Designing a minibinder against a Mucilaginibacter DUF4252 protein

The target is a DUF4252 domain-containing protein from Mucilaginibacter.

Target sequence: MITIKTSIAFLCLAFSATLMFTGCNTPTPDSGTIPYDERNASKHVISVRKAAQLTAGYRLGKMKLIRQLGGSDYLDQNFNLPDAELFNRDAIALLLNQKGTKGVRIYLGQDDKGLIRLVLVGVDDKGNDITNSEGSTPDGAVKSAMVLEAGQRCPTMCSATGPIK

Starting binder: SNEQTLINLLELFAAVIEEYSKNDKQRADGEEILRIVSEAFEVVLNSDDDDEEEAEDFYEHSFEALQDEAKDLLGVEIEIDEDGEPYVVN

A model of the two together, with the target as the first chain:
């Protein structure tokens, strides 16, 4: 009788301890942040002023390119250059959370309508694109890694405010 | 100052658009160039950033850009004298 009571009490303590450790129902933290090493990141940081200069230079360059093409509609019709593309936070987080991702490479591509698009690819610690996921499927096929496309183009969907255009 | 020189250069560029544009396309392009440079200039004017080299680079690039655009778009050569006053070369 005492041994059974001791075993039940011990199991209850174990269950209680397990529930305490596993009973933390942590909702996904809404931090709005992804962890980063500040020293590693700092080499990419520029001022808003410098960013605005860079994007202004691009827009002037596009206008000059159109003039160099004799005012033809080639860029508009066959090689349409956007000013920007928006990727939502969840898409970026999904890419960054892919195992082995140490960076992002942004390719310029073109679709069948002549629109220049952005393709975002995770990059590993050797500087190589991650195009296959870890492991293989049960039938031996290589899983495709996640890549991003379908950014929202500016124009016509641009930031309504701010100095970077 | 570079700030005053750019103000004067933007004003001269506007006058050059009015006098030398040959069609509505050139005038519209010139006005867009003014808008692009003026908006970037507003960022510099409103910046609390104390990086003098970065600001100097902005002014130098802006002077070169407006001089190049006047020549490329309108066939007009603009120079800046040693007092920072822009003028049209005849």
């Amino acid at each position: 009788m005492i041994t059974i009571k001791t075993s039940i009490a011990f199991l209850c303590l174990a269950f209680s301890a397990t529930l305490m450790f596993t009973g933390c129902n942590t909702p996904t933290p809404d931090s709005g942040t992804i962890p980063y090493d500040e020293r590693n990141a700092s080499k990419h940081v520029i001022s808003v002023r410098k960013a605005a200069q860079l994007t202004a230079g691009y827009r002037l360059g596009k206008m000059k390119l159109i003039r160099q093409l004799g005012g033809s509609d080639y860029l508009d019709q066959n090689f349409n250059l956007p000013d920007a593309e928006l990727f939502n936070r969840d898409a970026i987080a999904l890419l960054l959370n892919q195992k082995g991702t140490k960076g992002v490479r942004i390719y310029l591509g073109q679709d069948d309508k002549g629109l220049i698009r952005l393709v975002l690819v995770g990059v590993d610690d050797k500087g190589n694109d991650i195009t296959n996921s870890e492991g293989s499927t049960p039938d031996g096929a290589v899983k495709s890694a996640m890549v991003l496309e379908a950014g929202q183009r500016c124009p016509t969907m641009c930031s309504a405010t701010g100095p970077i255009k | 100052s570079n700030e005053q020189t750019l103000i004067n250069l933007l004003e001269l560029f506007a006058a050059v658009i009015e006098e030398y544009s040959k069609n509505d396309k050139q005038r519209a392009d010139g006005e867009e160039i003014l808008r692009i440079v003026s908006e970037a200039f507003e960022v510099v004017l409103n910046s609390d950033d104390d990086d003098e080299e970065e600001a100097e680079d902005f002014y130098e690039h802006s002077f070169e850009a407006l001089q190049d655009e006047a020549k490329d778009l309108l066939g007009v050569e603009i120079e800046i004298d040693e007092d920072g006053e822009p003028y049209v070369v005849n």

Every structure and binding change here is a computational prediction, not an experimental observation.

The first mutant is D83->N, at a binder loop position with no lasting target contact. Does it improve predicted binding? No, it's roughly neutral, so the starting binder remains the parent sequence. The asparagine makes no steady contact either, which probably explains why losing the charge matters little.

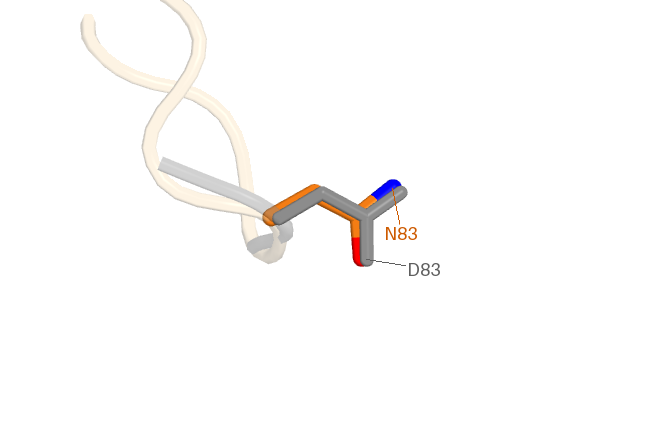
D83->N, with no target residue near enough to draw; close-ups show old side chains in gray, new ones in orange and target residues in blue. Here and below, any dashes link polar atoms that lie close in one sampled model; the text goes by what most predictions agree on, which may be fewer bonds.

In the binder's third helix, E69 forms a salt bridge with target R67. Is predicted binding worse or better with E69->Q? Better, and this mutant becomes the parent sequence. Glutamine hydrogen-bonds to R67 and to the target backbone at L60, although binder E39 loses its contacts with target R59 and K165. An amide can donate hydrogen bonds as well as accept them, which may suit this spot better than a carboxylate.

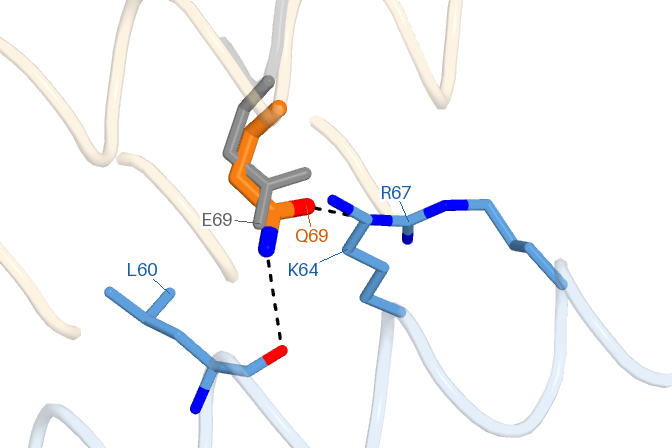
E69->Q beside target L60, K64 and R67.

Binder A40, in the second helix, grazes target A56, while D68, in the third, pairs with target K64. How does A40->G + D68->S fare against the parent sequence? Far worse, the model predicts. Glycine has no steady contact, and serine replaces the salt bridge with a hydrogen bond. Weaker charge pairing could be responsible, as could glycine's tendency to loosen helices.

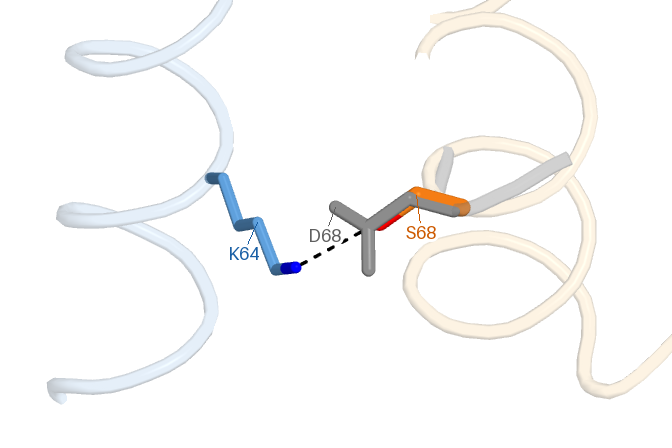
D68->S beside target K64.

V44, in the binder's second helix, only brushes target R49. Does V44->F improve computed binding? No, it's about level, and the swap is set aside. The ring rests against R49, as does binder S47, but binder V43 loses target A52. The gains and the loss may cancel.

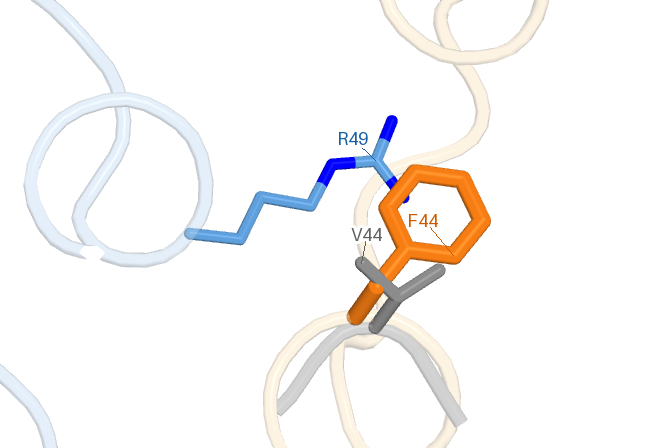
V44->F beside target R49.

Binder loop residue D51 makes a backbone hydrogen bond to target R49. Is modelled binding worse or better with D51->N? Neither, so the parent sequence stays. Asparagine keeps that bond, suggesting that the charge here is dispensable.

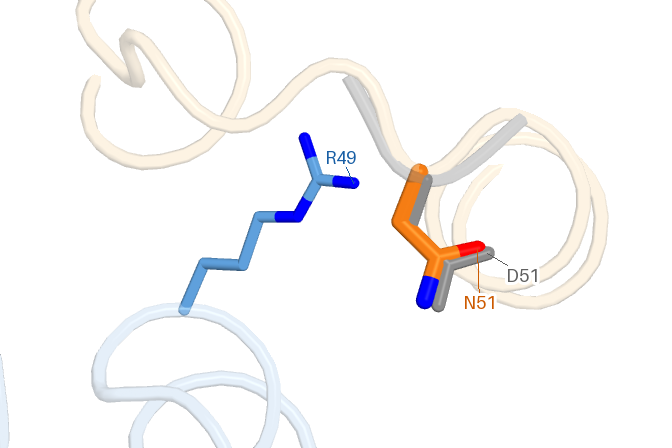
D51->N beside target R49.

In the same loop, D50 lightly touches target R49, while the binder's L73, in the third helix, lies against target R67. How does D50->E + L73->F compare with the parent sequence? Its predicted binding is far worse. Glutamate finds no steady partner, and phenylalanine still lies against R67. These modest contact changes don't explain so large a drop, and neither swap can be singled out.

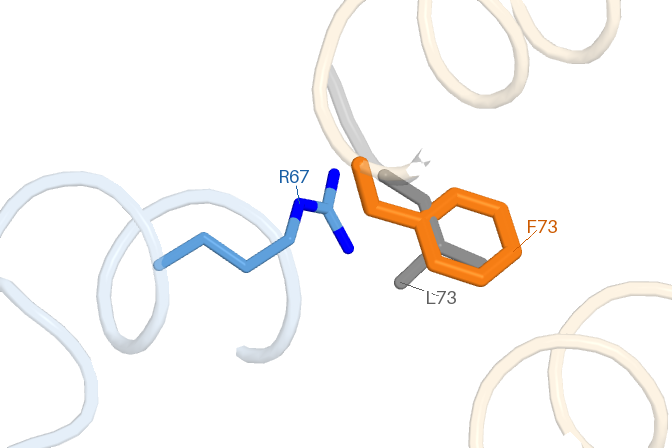
L73->F beside target R67.

Next comes D51->L + D72->S. Binder D51 has its backbone bond to target R49, and D72, in the third helix, leans on target K64, salt-bridges R67 and hydrogen-bonds to Q68. Does the pair improve predicted binding? No, it makes it worse. Leucine loses the backbone bond. Serine still touches K64 and hydrogen-bonds to R67, but gives up the charge pair and Q68. Either loss could matter.

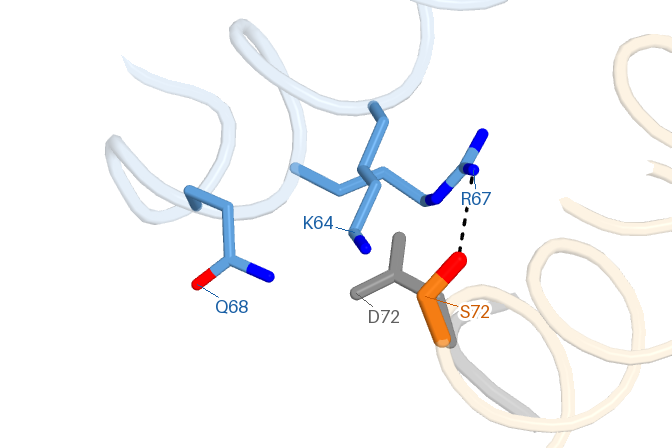
D72->S beside target K64, R67 and Q68.

I36, in the binder's second helix, nestles against target A56, R59 and L60, while D57, in the third, skims target Q53. Is computed binding worse or better with I36->L + D57->Q? Much worse. Leucine keeps R59 and L60 but misses A56, and glutamine only grazes target K50 and Q53. Isoleucine's branching may fit this surface better, though removing an acid near a basic patch could also hurt.

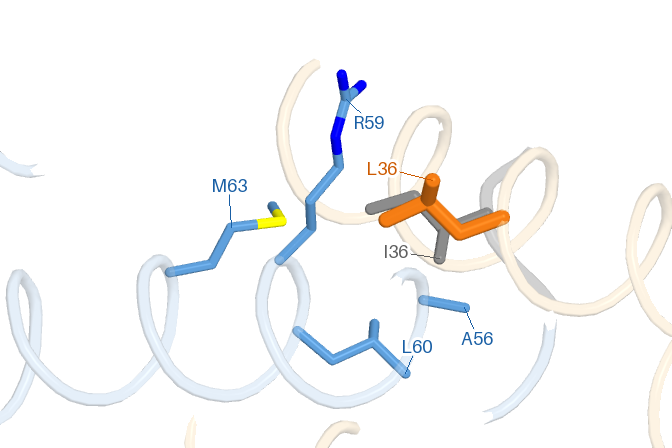
I36->L among target A56, R59, L60 and M63.

Now take I36->M + F58->W, changing that isoleucine along with a third-helix ring that rests on target Q53. How does this mutant fare? Far worse than the parent sequence, by prediction. Methionine also misses A56. Tryptophan reaches target R49 as well as Q53, while binder V43 and D51 lose their hold on R49. The larger ring may crowd that site. The shared loss of A56 hints that I36 matters, but it is never changed alone.

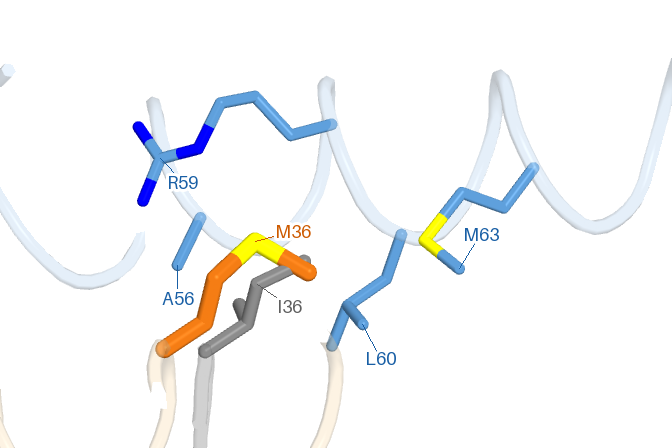
I36->M among target A56, R59, L60 and M63.

Back at binder V44, with its faint contact to target R49, does V44->Y improve modelled binding? No, it weakens it. Tyrosine lies against R49 and costs binder V43 its contact with target A52, just as phenylalanine does, but binder D51's backbone bond to R49 also disappears. Since phenylalanine is tolerated, the added hydroxyl may be what disturbs the site.

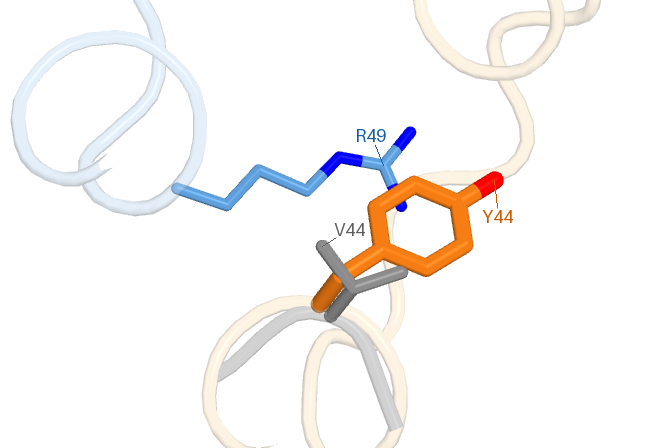
V44->Y beside target R49.

H61, in the binder's third helix, scarcely reaches target Q53. Is predicted binding worse or better with H61->F? Better, and the swap joins Q69 in the parent sequence. Phenylalanine settles against target Q53, A56 and G57, and binder V44 now presses on R49. Alanine and glycine leave a shallow patch on the target helix, which a flat, nonpolar ring probably covers well.

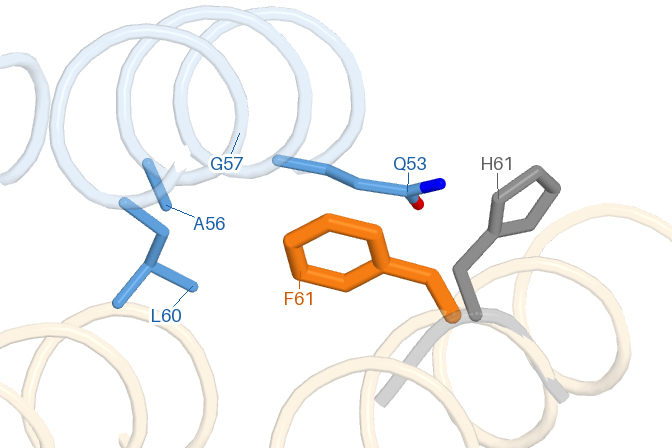
H61->F beside target Q53, A56, G57 and L60.

With binder F61 covering that patch, how does F61->Q fare against the new parent sequence? It is predicted to fare worse, so phenylalanine stays. Glutamine hydrogen-bonds to target Q53 but gives up the packing. Both histidine and glutamine trail phenylalanine, suggesting that nonpolar coverage is worth more here than a polar contact.

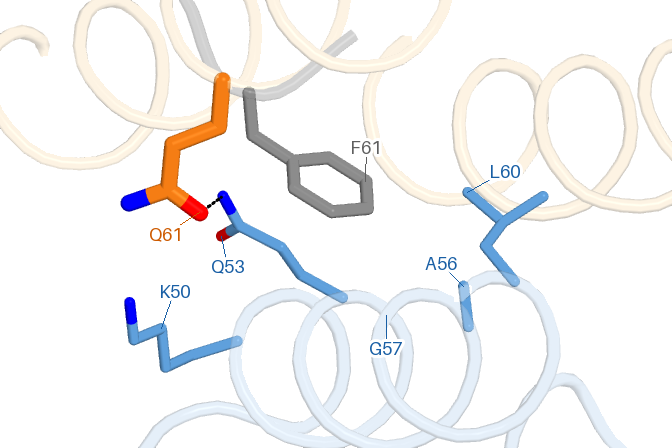
F61->Q near target K50, Q53, A56, G57 and L60.

In the binder's second helix, A40 now just brushes target A52 and A56, and V44 sits against R49. Does A40->V + V44->F improve computed binding? Yes, and both swaps enter the parent sequence. V40 fits against target A52 and Q53, and F44 against R49. Elsewhere, binder D29 gains a salt bridge to target R67, binder S47 and E54 gain packing on target R49 and K50 respectively, and binder F61 loses A56. Valine plausibly fills space that alanine leaves open. V44->F alone is neutral, but that comparison precedes F61, so valine cannot take sole credit.

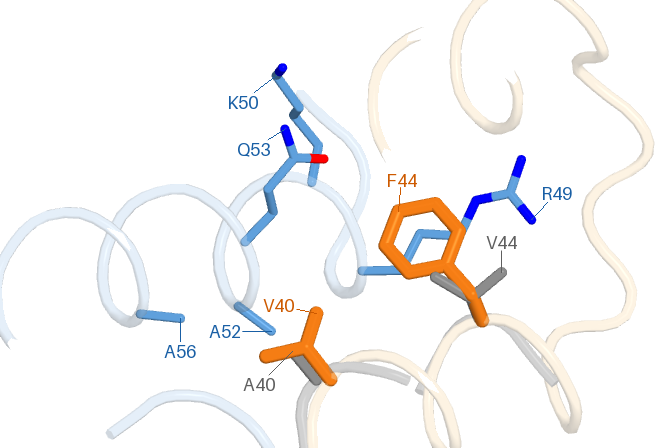
A40->V + V44->F beside target R49, K50, A52, Q53 and A56.

E54, in the binder's third helix, hydrogen-bonds to target S47, lies along R49 and K50, and salt-bridges R49. Is modelled binding worse or better with E54->Y? Worse, and the glutamate is retained. Tyrosine keeps only the K50 contact. Binder S47 also loses its hydrogen bond to R49, and binder D29 its bridge to R67. A neutral ring apparently cannot replace the acid in this polar network.

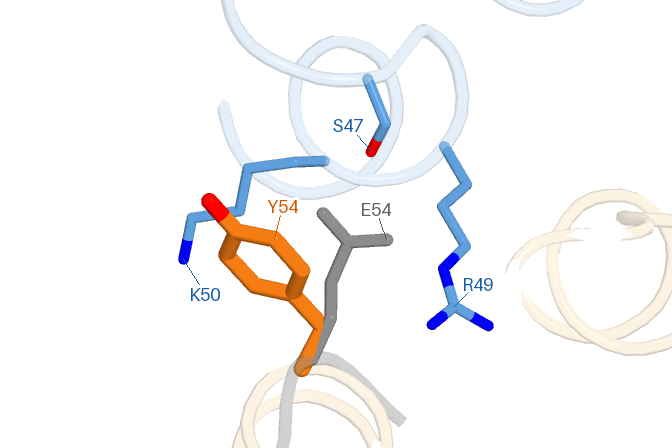
E54->Y beside target S47, R49 and K50.

E32, in the binder's second helix, rests on target M63. How does E32->L compare with the parent sequence? About equally in the prediction, so it is not adopted. Leucine also rests on M63, while binder D29's bridge to target R67 is lost. Either side chain seems to offer enough hydrocarbon for this contact.

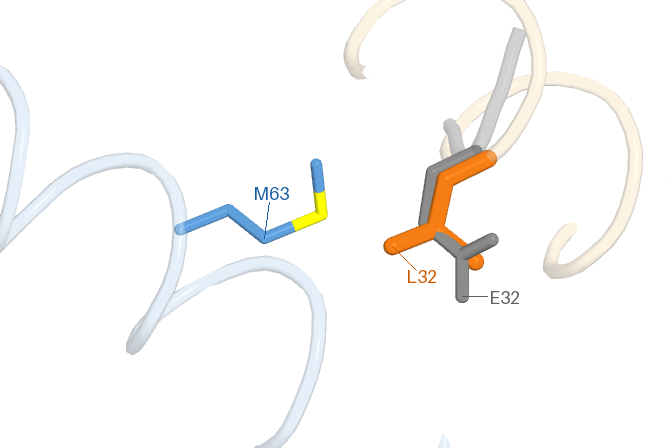
E32->L beside target M63.

The best design overall carries A40->V + V44->F + H61->F + E69->Q. It is predicted to bind far better than the starting binder, with a confidently modelled interface.

Final binder: SNEQTLINLLELFAAVIEEYSKNDKQRADGEEILRIVSEVFEVFLNSDDDDEEEAEDFYEFSFEALQDQAKDLLGVEIEIDEDGEPYVVN

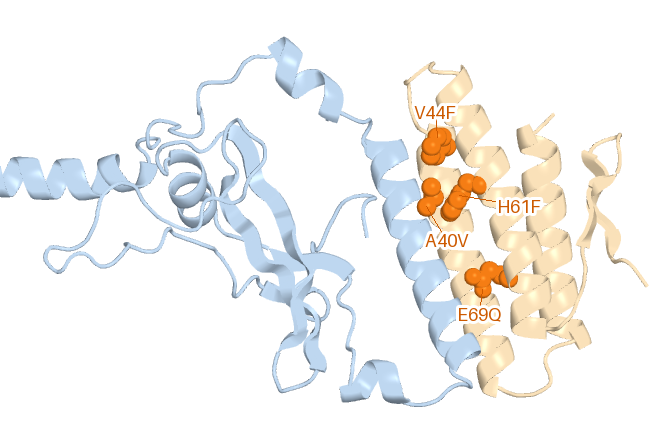
The final complex, with the target pale blue, the binder pale orange and side chains that differ from the start as orange spheres.

So what does this target want? The predictions favor a nonpolar center flanked by polar and acidic side chains. In the center, binder I33 and I36 cover the area around target L60, V40 meets A52 and Q53, and the rings of F58 and F61 lie on Q53, with F61 extending over G57. At one end, target R49 is held by binder V43, F44 and a polar network that includes D49, the backbone bond from position 51 and an acid at 54. At the other, binder D29, D68 and D72 pair with target K64 and R67, while position 69 does better as a neutral amide.

The predictions argue against polar residues at binder position 61 and tyrosine at 44 or 54. With less certainty, since these swaps come in pairs, they also discourage replacing I36, putting glycine at 40 or leucine at 51, enlarging F58 or L73, and trading D68 or D72 for serine.